Designing a nanobody against a molybdate transport regulator

A binder for this site on the molybdate transport system regulatory protein from Rhodospirillales has to solve a mixed chemical problem. The surface is largely helical, with aromatic rings and leucines lying next to charged and polar side chains. Covering the nonpolar groups is usually favorable, but burying a charge without a partner is costly.

The target sequence, which may be one domain of the protein, is: MSSEETLNLQLRLKIRLENGTIGPGKIALLEHVEKEGSISAAGRALGVPFRRAWLLIETLNQALGRPVVQTTQGGRSGGGAKLTPLGARVVALYRGAQAQTDALRVELRESLARALDAPDS

The starting nanobody (VHH), 120 residues long, is: QVQLQESGGGLVQAGGSLRLSCAASGSTSSILLMDWDRQAPGKQRELVATISSSGGTAYADSVKGRFTISRDNAKNTVYLQMNSLKPEDTAVYYCNAHTAGGDLDFKEYWGQGTQVTVSS

Predicted structure:
């Protein structure tokens, strides 16, 4: 088994801002809000309790200083929700950065494998 | 620390209305979410309505169209307007608040509760 096949290297992108962080869990939640049309349904899709889903979104609002989700009142789907333009942009920026991080992960895995196989100098 | 004081409960006939208030004091700028929950005798506590610090709202299916949650930021007070009350709305109503403790770390505070009794 080659060193490349035995290394299961993972990278996890987290963006730290002055007032909070943006990480893969919060981004996945935003993606599901847009897909499912409500915060409650997004939480269910991710196995996140209703109250925690709302709190995680509010931490994004605080970190960014502007809302990432807008809600509508009424009886549709238990109170509808969608991303604000800022929320949609943040998801796109995070996923773009994550793609670059995935490319780095591949390079790092190969470099680490070579380091592990190298004799001490 | 956050302290919560509910008011506005009481006895009302079916079809009537009540307005609950929850005044928050202490470190109120850290509040991310405020909720109304209720607990009827012998039942589990259930979420009734929620309002986030950014103004988003959500309601339990059993109260949609009848209850409205709102906030007066100047008074640090959250309201629950309860219209078209039914006997099954009888419960102790609790205000609660969630504050940031860290990125994914939240603290929860509860009021003492206020009784709502809806007679037929």
């Amino acid at each position: 088994m080659s060193s490349e096949e035995t290394l299961n290297l993972q990278l996890r992108l987290k963006i730290r801002l002055e007032n909070g962080t943006i990480g893969p869990g919060k981004i996945a939640l935003l993606e599901h809000v847009e897909k499912e049309g409500s915060i409650s349904a997004a939480g269910r899709a991710l196995g996140v309790p209703f109250r925690r889903a709302w709190l995680l979104i509010e931490t994004l609002n605080q970190a960014l200083g502007r809302p990432v989700v807008q809600t509508t009142q009424g009886g549709r789907s238990g109170g509808g929700a969608k991303l604000t333009p800022l929320g949609a942009r943040v998801v796109a920026l995070y996923r773009g950065a994550q793609a670059q991080t995935d490319a780095l992960r591949v390079e790092l895995r190969e470099s680490l494998a070579r380091a592990l196989d190298a004799p001490d100098s | 620390q956050v302290q919560l004081q509910e008011s506005g409960g009481g006895l009302v006939q079916a079809g009537g209305s009540l307005r609950l208030s929850c005044a928050a004091s202490g470190s109120t700028s850290s509040i991310l979410l405020m909720d109304w929950d209720r607990q009827a005798p012998g039942k589990q506590r259930e979420l009734v309505a929620t309002i986030s610090s950014s103004g988003g709202t959500a309601y339990a299916d059993s109260v949609k169209g009848r209850f409205t949650i709102s906030r007066d930021n100047a008074k640090n007070t959250v309201y629950l307007q309860m219209n078209s009350l039914k006997p099954e709305d009888t419960a102790v109503y609790y205000c609660n608040a969630h504050t940031a403790g860290g990125d994914l770390d939240f603290k929860e505070y509860w009021g003492q509760g206020t009784q709502v009794t809806v007679s037929s």

Residues are numbered sequentially along each chain, not by an antibody convention. All structures and outcomes here come from calculation, and none has been measured in an experiment.

In the starting model, binder residues L32, L33, L47, T50, A58, H98 and F106 lie against a target surface that includes F50, W54, L55 and L56. The binder's D35 and D37 form salt bridges with target R51, its S52, S53 and S54 hydrogen bond to target E58, and its D103 hydrogen bonds to target T21. Each mutant carries one replacement and is compared with the template, meaning the best design so far.

1. Binder F106, in CDR3, rests against the target's helical residues L55, L56 and T59. What does adding a hydroxyl to the ring, F106→Y, do to the complex?

Prediction: Affinity is far lower, and the template keeps F106. The mutant has no reliably modelled pose, so its contacts cannot be described. A plausible reading is that this leucine-rich patch suits a plain phenyl ring and offers neither room nor a partner for the hydroxyl.

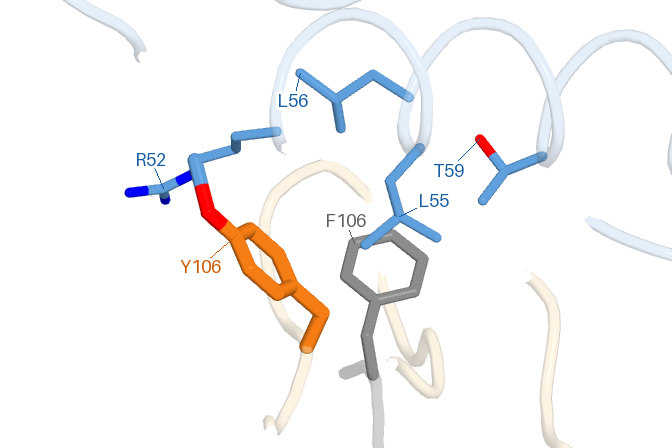
F106→Y beside target R52, L55, L56 and T59, with the old side chain in gray, the new one in orange and the target's residues in blue. The close-ups each come from a single predicted structure, whose polar contacts are dashed; some don't hold up in repeat predictions, and the text doesn't count them.

2. Binder Y59, in CDR2, only grazes Q73 in a target loop. How does the smaller, aliphatic side chain of Y59→L fare?

Prediction: The mutant is expected to bind more tightly and becomes the template. L59 now sits against target Q73. Two other binder residues also engage Q73: T57 by packing, and framework I69 through a backbone hydrogen bond. Removing the bulky ring may let the loop settle closer to the nanobody, which would spread the benefit beyond the replaced residue.

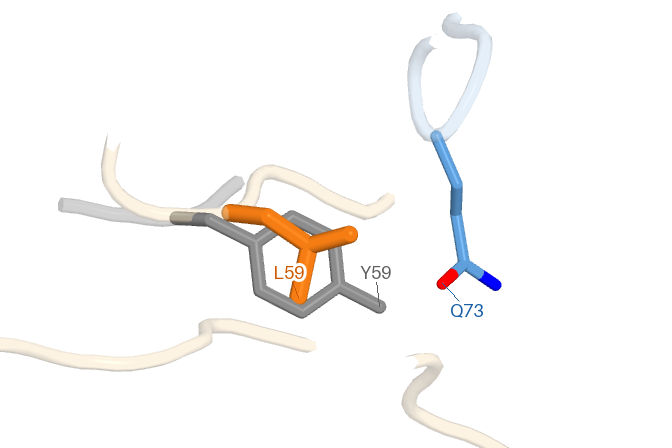
Y59→L shown with target Q73.

3. Binder L33, in CDR1, lies against target W54 and L55. What follows if L33→Y puts an aromatic ring there?

Prediction: The replacement is strongly disfavored by the calculation, and L33 stays. No dependable binding pose emerges. Aromatic rings often pack well with tryptophan, but tyrosine is longer and more rigid than leucine and has a polar tip. It probably cannot fit the space that leucine fills between the two chains.

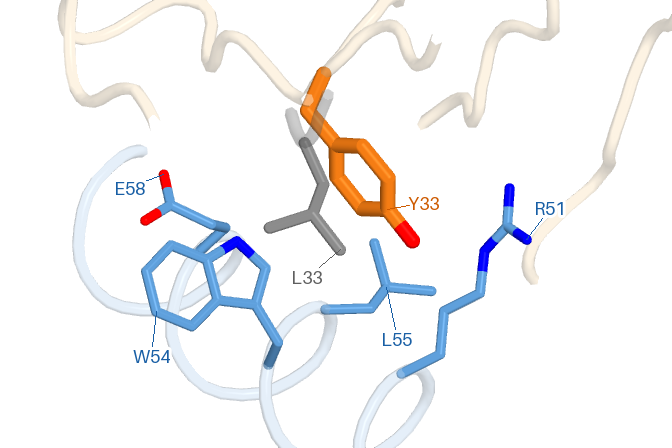
L33→Y shown with target R51, W54, L55 and E58.

4. Binder N96, at the base of CDR3, makes marginal contact with target R51. Does shortening it with N96→S matter?

Prediction: Affinity is essentially unchanged, so the template stands. S96 has no persistent contact with the target. The asparagine seems to contribute little, perhaps because binder D35 and D37 already supply the charged partners for target R51.

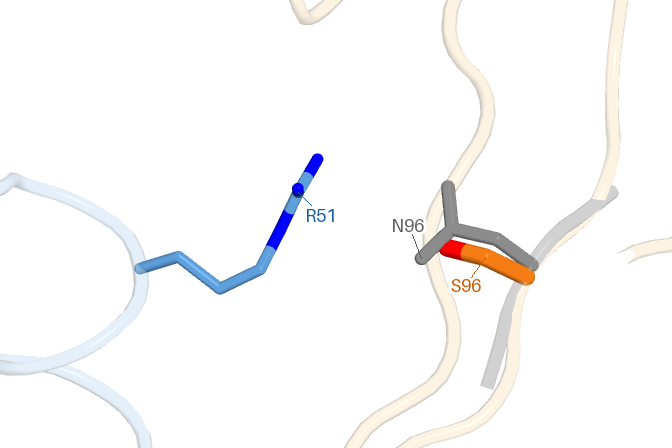
N96→S shown with target R51.

5. Binder G101, in CDR3, has no lasting contact with the target. What is the effect of giving it a branched nonpolar side chain, G101→L?

Prediction: The replacement stabilizes the modelled complex, and L101 is carried into the template. The leucine itself still makes no steady contact, but nearby binder L104 gains a backbone hydrogen bond to target R52. Glycine allows many backbone conformations and leucine allows fewer, so the likely explanation is that CDR3 now favors a shape suited to the target.

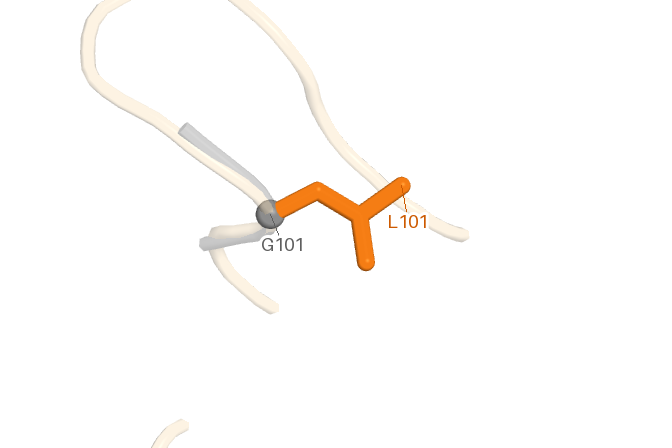
G101→L, with no target residue near enough to be drawn.

6. With L101 in place, binder N96 still just brushes target R51. How does N96→S behave on this template?

Prediction: Once more the calculation finds no real difference, and N96 is kept. This time the serine retains a faint contact with target R51. Similar outcomes on both templates suggest that either small polar residue serves here.

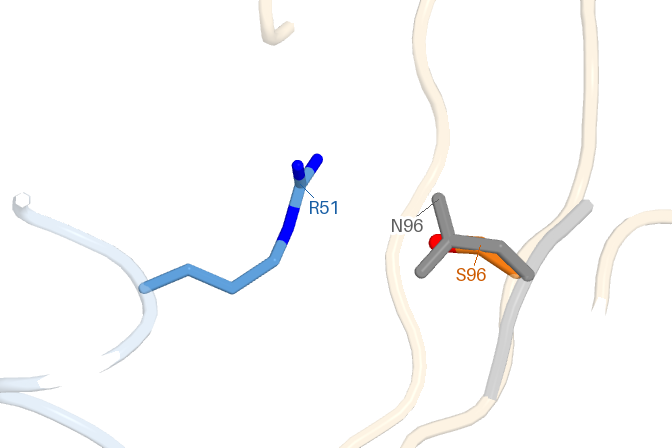
N96→S on the L101 template, shown with target R51.

7. In the current template, binder F106 presses against target L55 and T59. What happens when F106→K substitutes a flexible, positively charged chain?

Prediction: The mutant is expected to bind much more weakly and is set aside. The calculation cannot settle on a pose. Lysine would bring a charge to a largely nonpolar patch near the target's own positive R52. Since neutral tyrosine also fares badly, charge is probably only part of the problem, and losing the fit of the phenyl ring may be the rest.

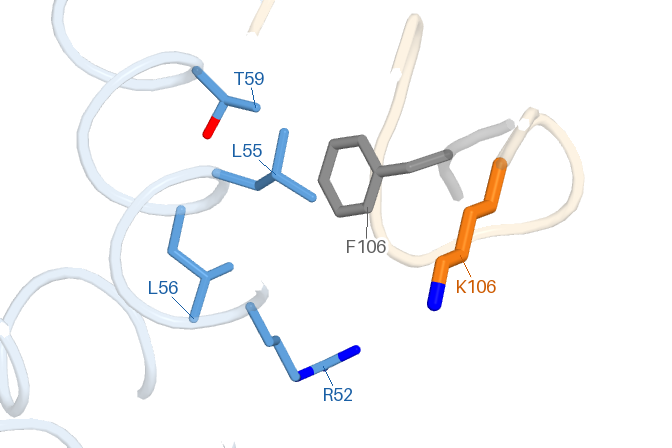
F106→K shown with target R52, L55, L56 and T59.

8. Binder D103, in CDR3, now lies against target T21, hydrogen bonds to its side chain and backbone, and forms a salt bridge with target K26. How does the neutral hydroxyl of D103→T compare?

Prediction: This is a loss of affinity, and D103 remains. T103 keeps only a glancing contact with target T21, without the hydrogen bonds or the salt bridge. A carboxylate can accept hydrogen bonds while pairing with a lysine, and threonine apparently cannot reproduce that arrangement.

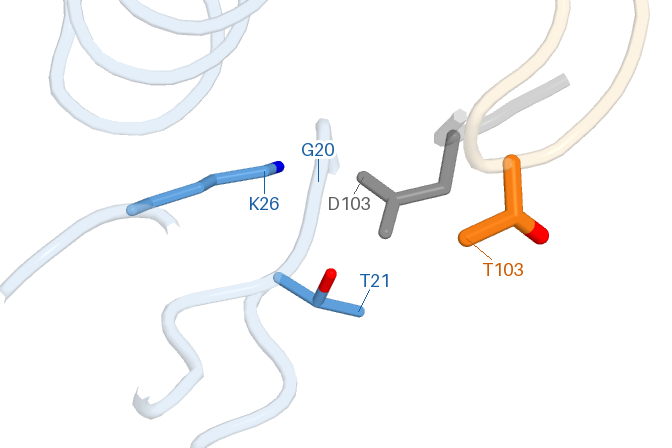
D103→T shown with target G20, T21 and K26.

9. Binder G55, in CDR2, is only just in contact with T71 on a target strand. What does introducing an acid with G55→D change?

Prediction: The calculation neither favors nor disfavors it, and the template is retained. D55 skims target T71 as glycine does and finds no new partner. The carboxylate probably stays in solvent, where it costs little and adds little.

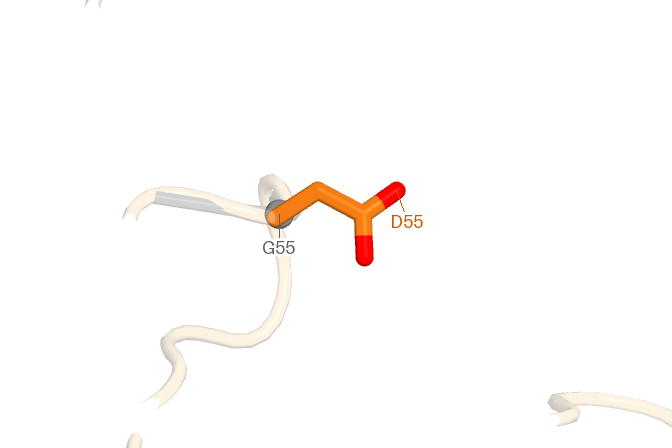
G55→D, with no target residue close enough to appear.

10. Binder D103 links CDR3 to target T21 and K26 through hydrogen bonds and a salt bridge. What comes of removing its side chain with D103→G?

Prediction: Affinity is lower, so aspartate is kept. G103 has no steady contact with the target. Elsewhere binder L32 comes to rest on target Q62, but that does not make up the difference. Threonine and glycine both lose the same polar interactions and both fare worse, which points to the carboxylate as the useful feature.

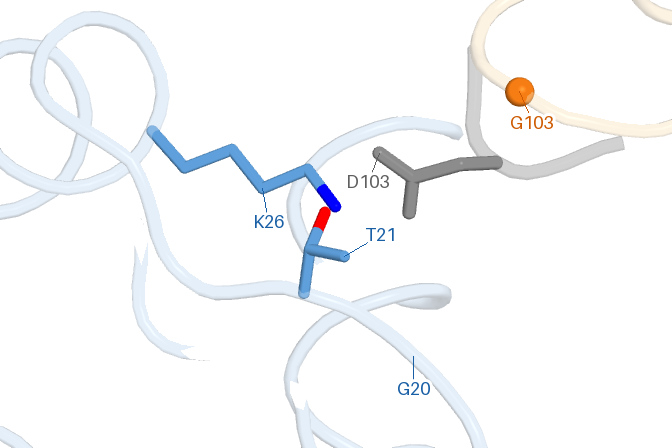
D103→G shown with target G20, T21 and K26.

11. Binder L104, in CDR3, makes a backbone hydrogen bond to target R52. Does moving the side chain's branch point, L104→I, alter the outcome?

Prediction: Affinity is about level with the template, which keeps L104. I104 preserves the hydrogen bond and adds packing against target L56. A backbone interaction can survive such a swap, and that may explain the tolerance. The added contact brings no evident benefit, so touching more of the target does not guarantee a predicted gain.

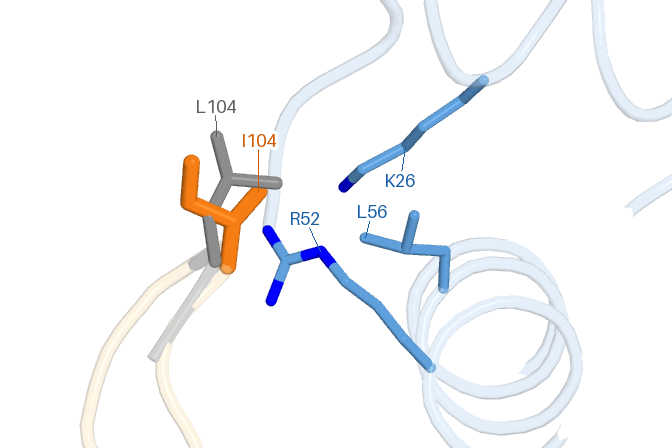
L104→I shown with target K26, R52 and L56.

12. Binder F106 covers target L55 and T59. What does F106→M, which is nonpolar but has no ring, do at this spot?

Prediction: It greatly destabilizes the modelled complex, and F106 stays. No trustworthy pose is found. Methionine adds neither a hydroxyl nor a charge, so nonpolar character alone appears insufficient. Taken with tyrosine and lysine, it suggests that the position depends on the particular size and flat, rigid shape of phenylalanine.

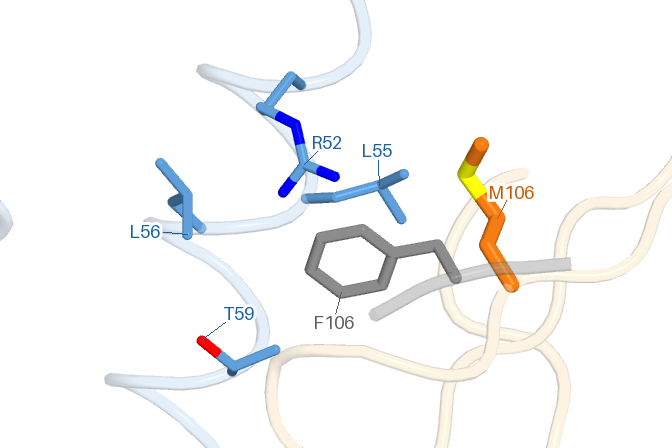
F106→M shown with target R52, L55, L56 and T59.

13. Binder G55 lies at the edge of contact with target T71. What results from G55→E, an acid that reaches farther than aspartate?

Prediction: There is no appreciable gain or loss, and glycine is retained. E55 also does no more than graze target T71. Both acids are tolerated without benefit, as would be expected for a peripheral position with no positive partner in reach.

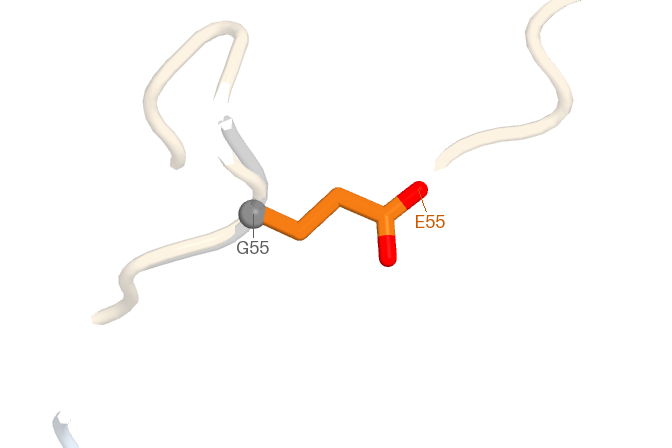
G55→E, with no target residue within drawing range.

14. Binder T50, in CDR2, sits against the aromatic rings of target F50 and W54. How does the amide of T50→N fare there?

Prediction: The mutant is favored by the calculation and becomes the template. N50 touches the same target residues, so the contacts alone do not explain the gain. One possibility is that a flat amide fits against the rings better than branched threonine does.

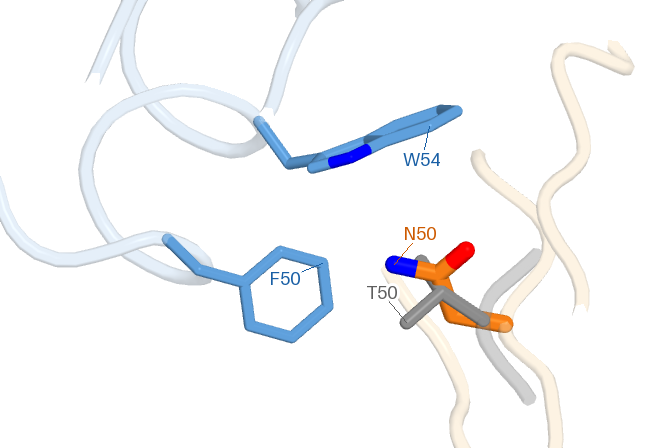
Binder T50→N shown with target F50 and W54.

15. Binder T57, in CDR2, makes a backbone hydrogen bond to target T71 and leans on target Q73. What does the longer polar side chain of T57→Q bring?

Prediction: Affinity is much the same, and T57 stays. Q57 keeps both interactions and adds a hydrogen bond to target Q73. If that bond is exposed, it may simply replace bonds to water while restricting a flexible side chain, leaving little net benefit.

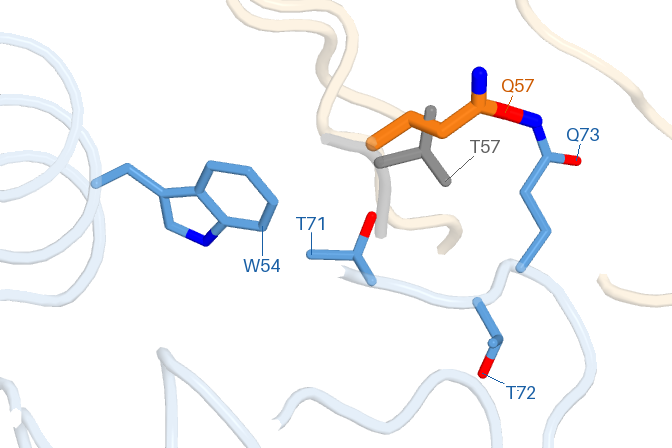
T57→Q shown with target W54, T71, T72 and Q73.

The best design overall combines Y59→L, G101→L and T50→N. It is predicted to bind far more tightly than the starting nanobody, and its interface is modelled with confidence.

Its sequence is: QVQLQESGGGLVQAGGSLRLSCAASGSTSSILLMDWDRQAPGKQRELVANISSSGGTALADSVKGRFTISRDNAKNTVYLQMNSLKPEDTAVYYCNAHTALGDLDFKEYWGQGTQVTVSS

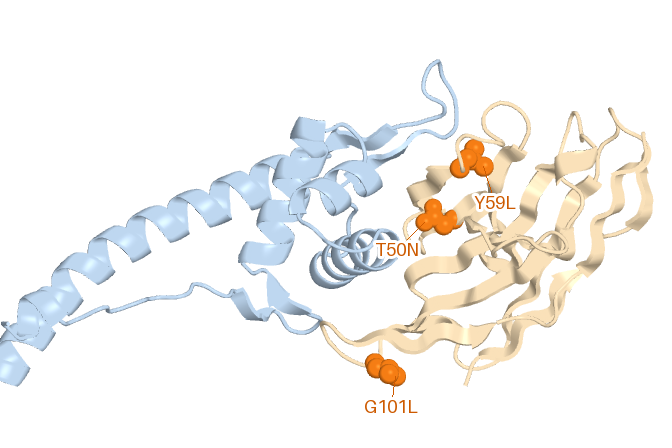
The whole final complex, with the target in pale blue, the binder in pale orange and the side chains that differ from the start as orange spheres.

For this target, the predictions favor a closely fitted cover over the helical F50, W54 and L55. On the binder, that means phenylalanine at 106, leucine at 33 and asparagine in preference to threonine at 50. Around this core they favor aspartate at binder position 103, facing target T21 and K26. The final model also retains the salt bridges from binder D35 and D37 to target R51 and the hydrogen bonds from the CDR2 serines to target E58, although no mutant tests their importance.

Toward the edges, the calculation prefers leucine at binder position 59, against target Q73, and at 101, where it probably shapes CDR3. The replacements tried at binder positions 55, 57, 96 and 104 make little predicted difference, even when they add a contact. The changes to avoid, by these predictions, are tyrosine, lysine or methionine at 106, tyrosine at 33, and loss of the carboxylate at 103.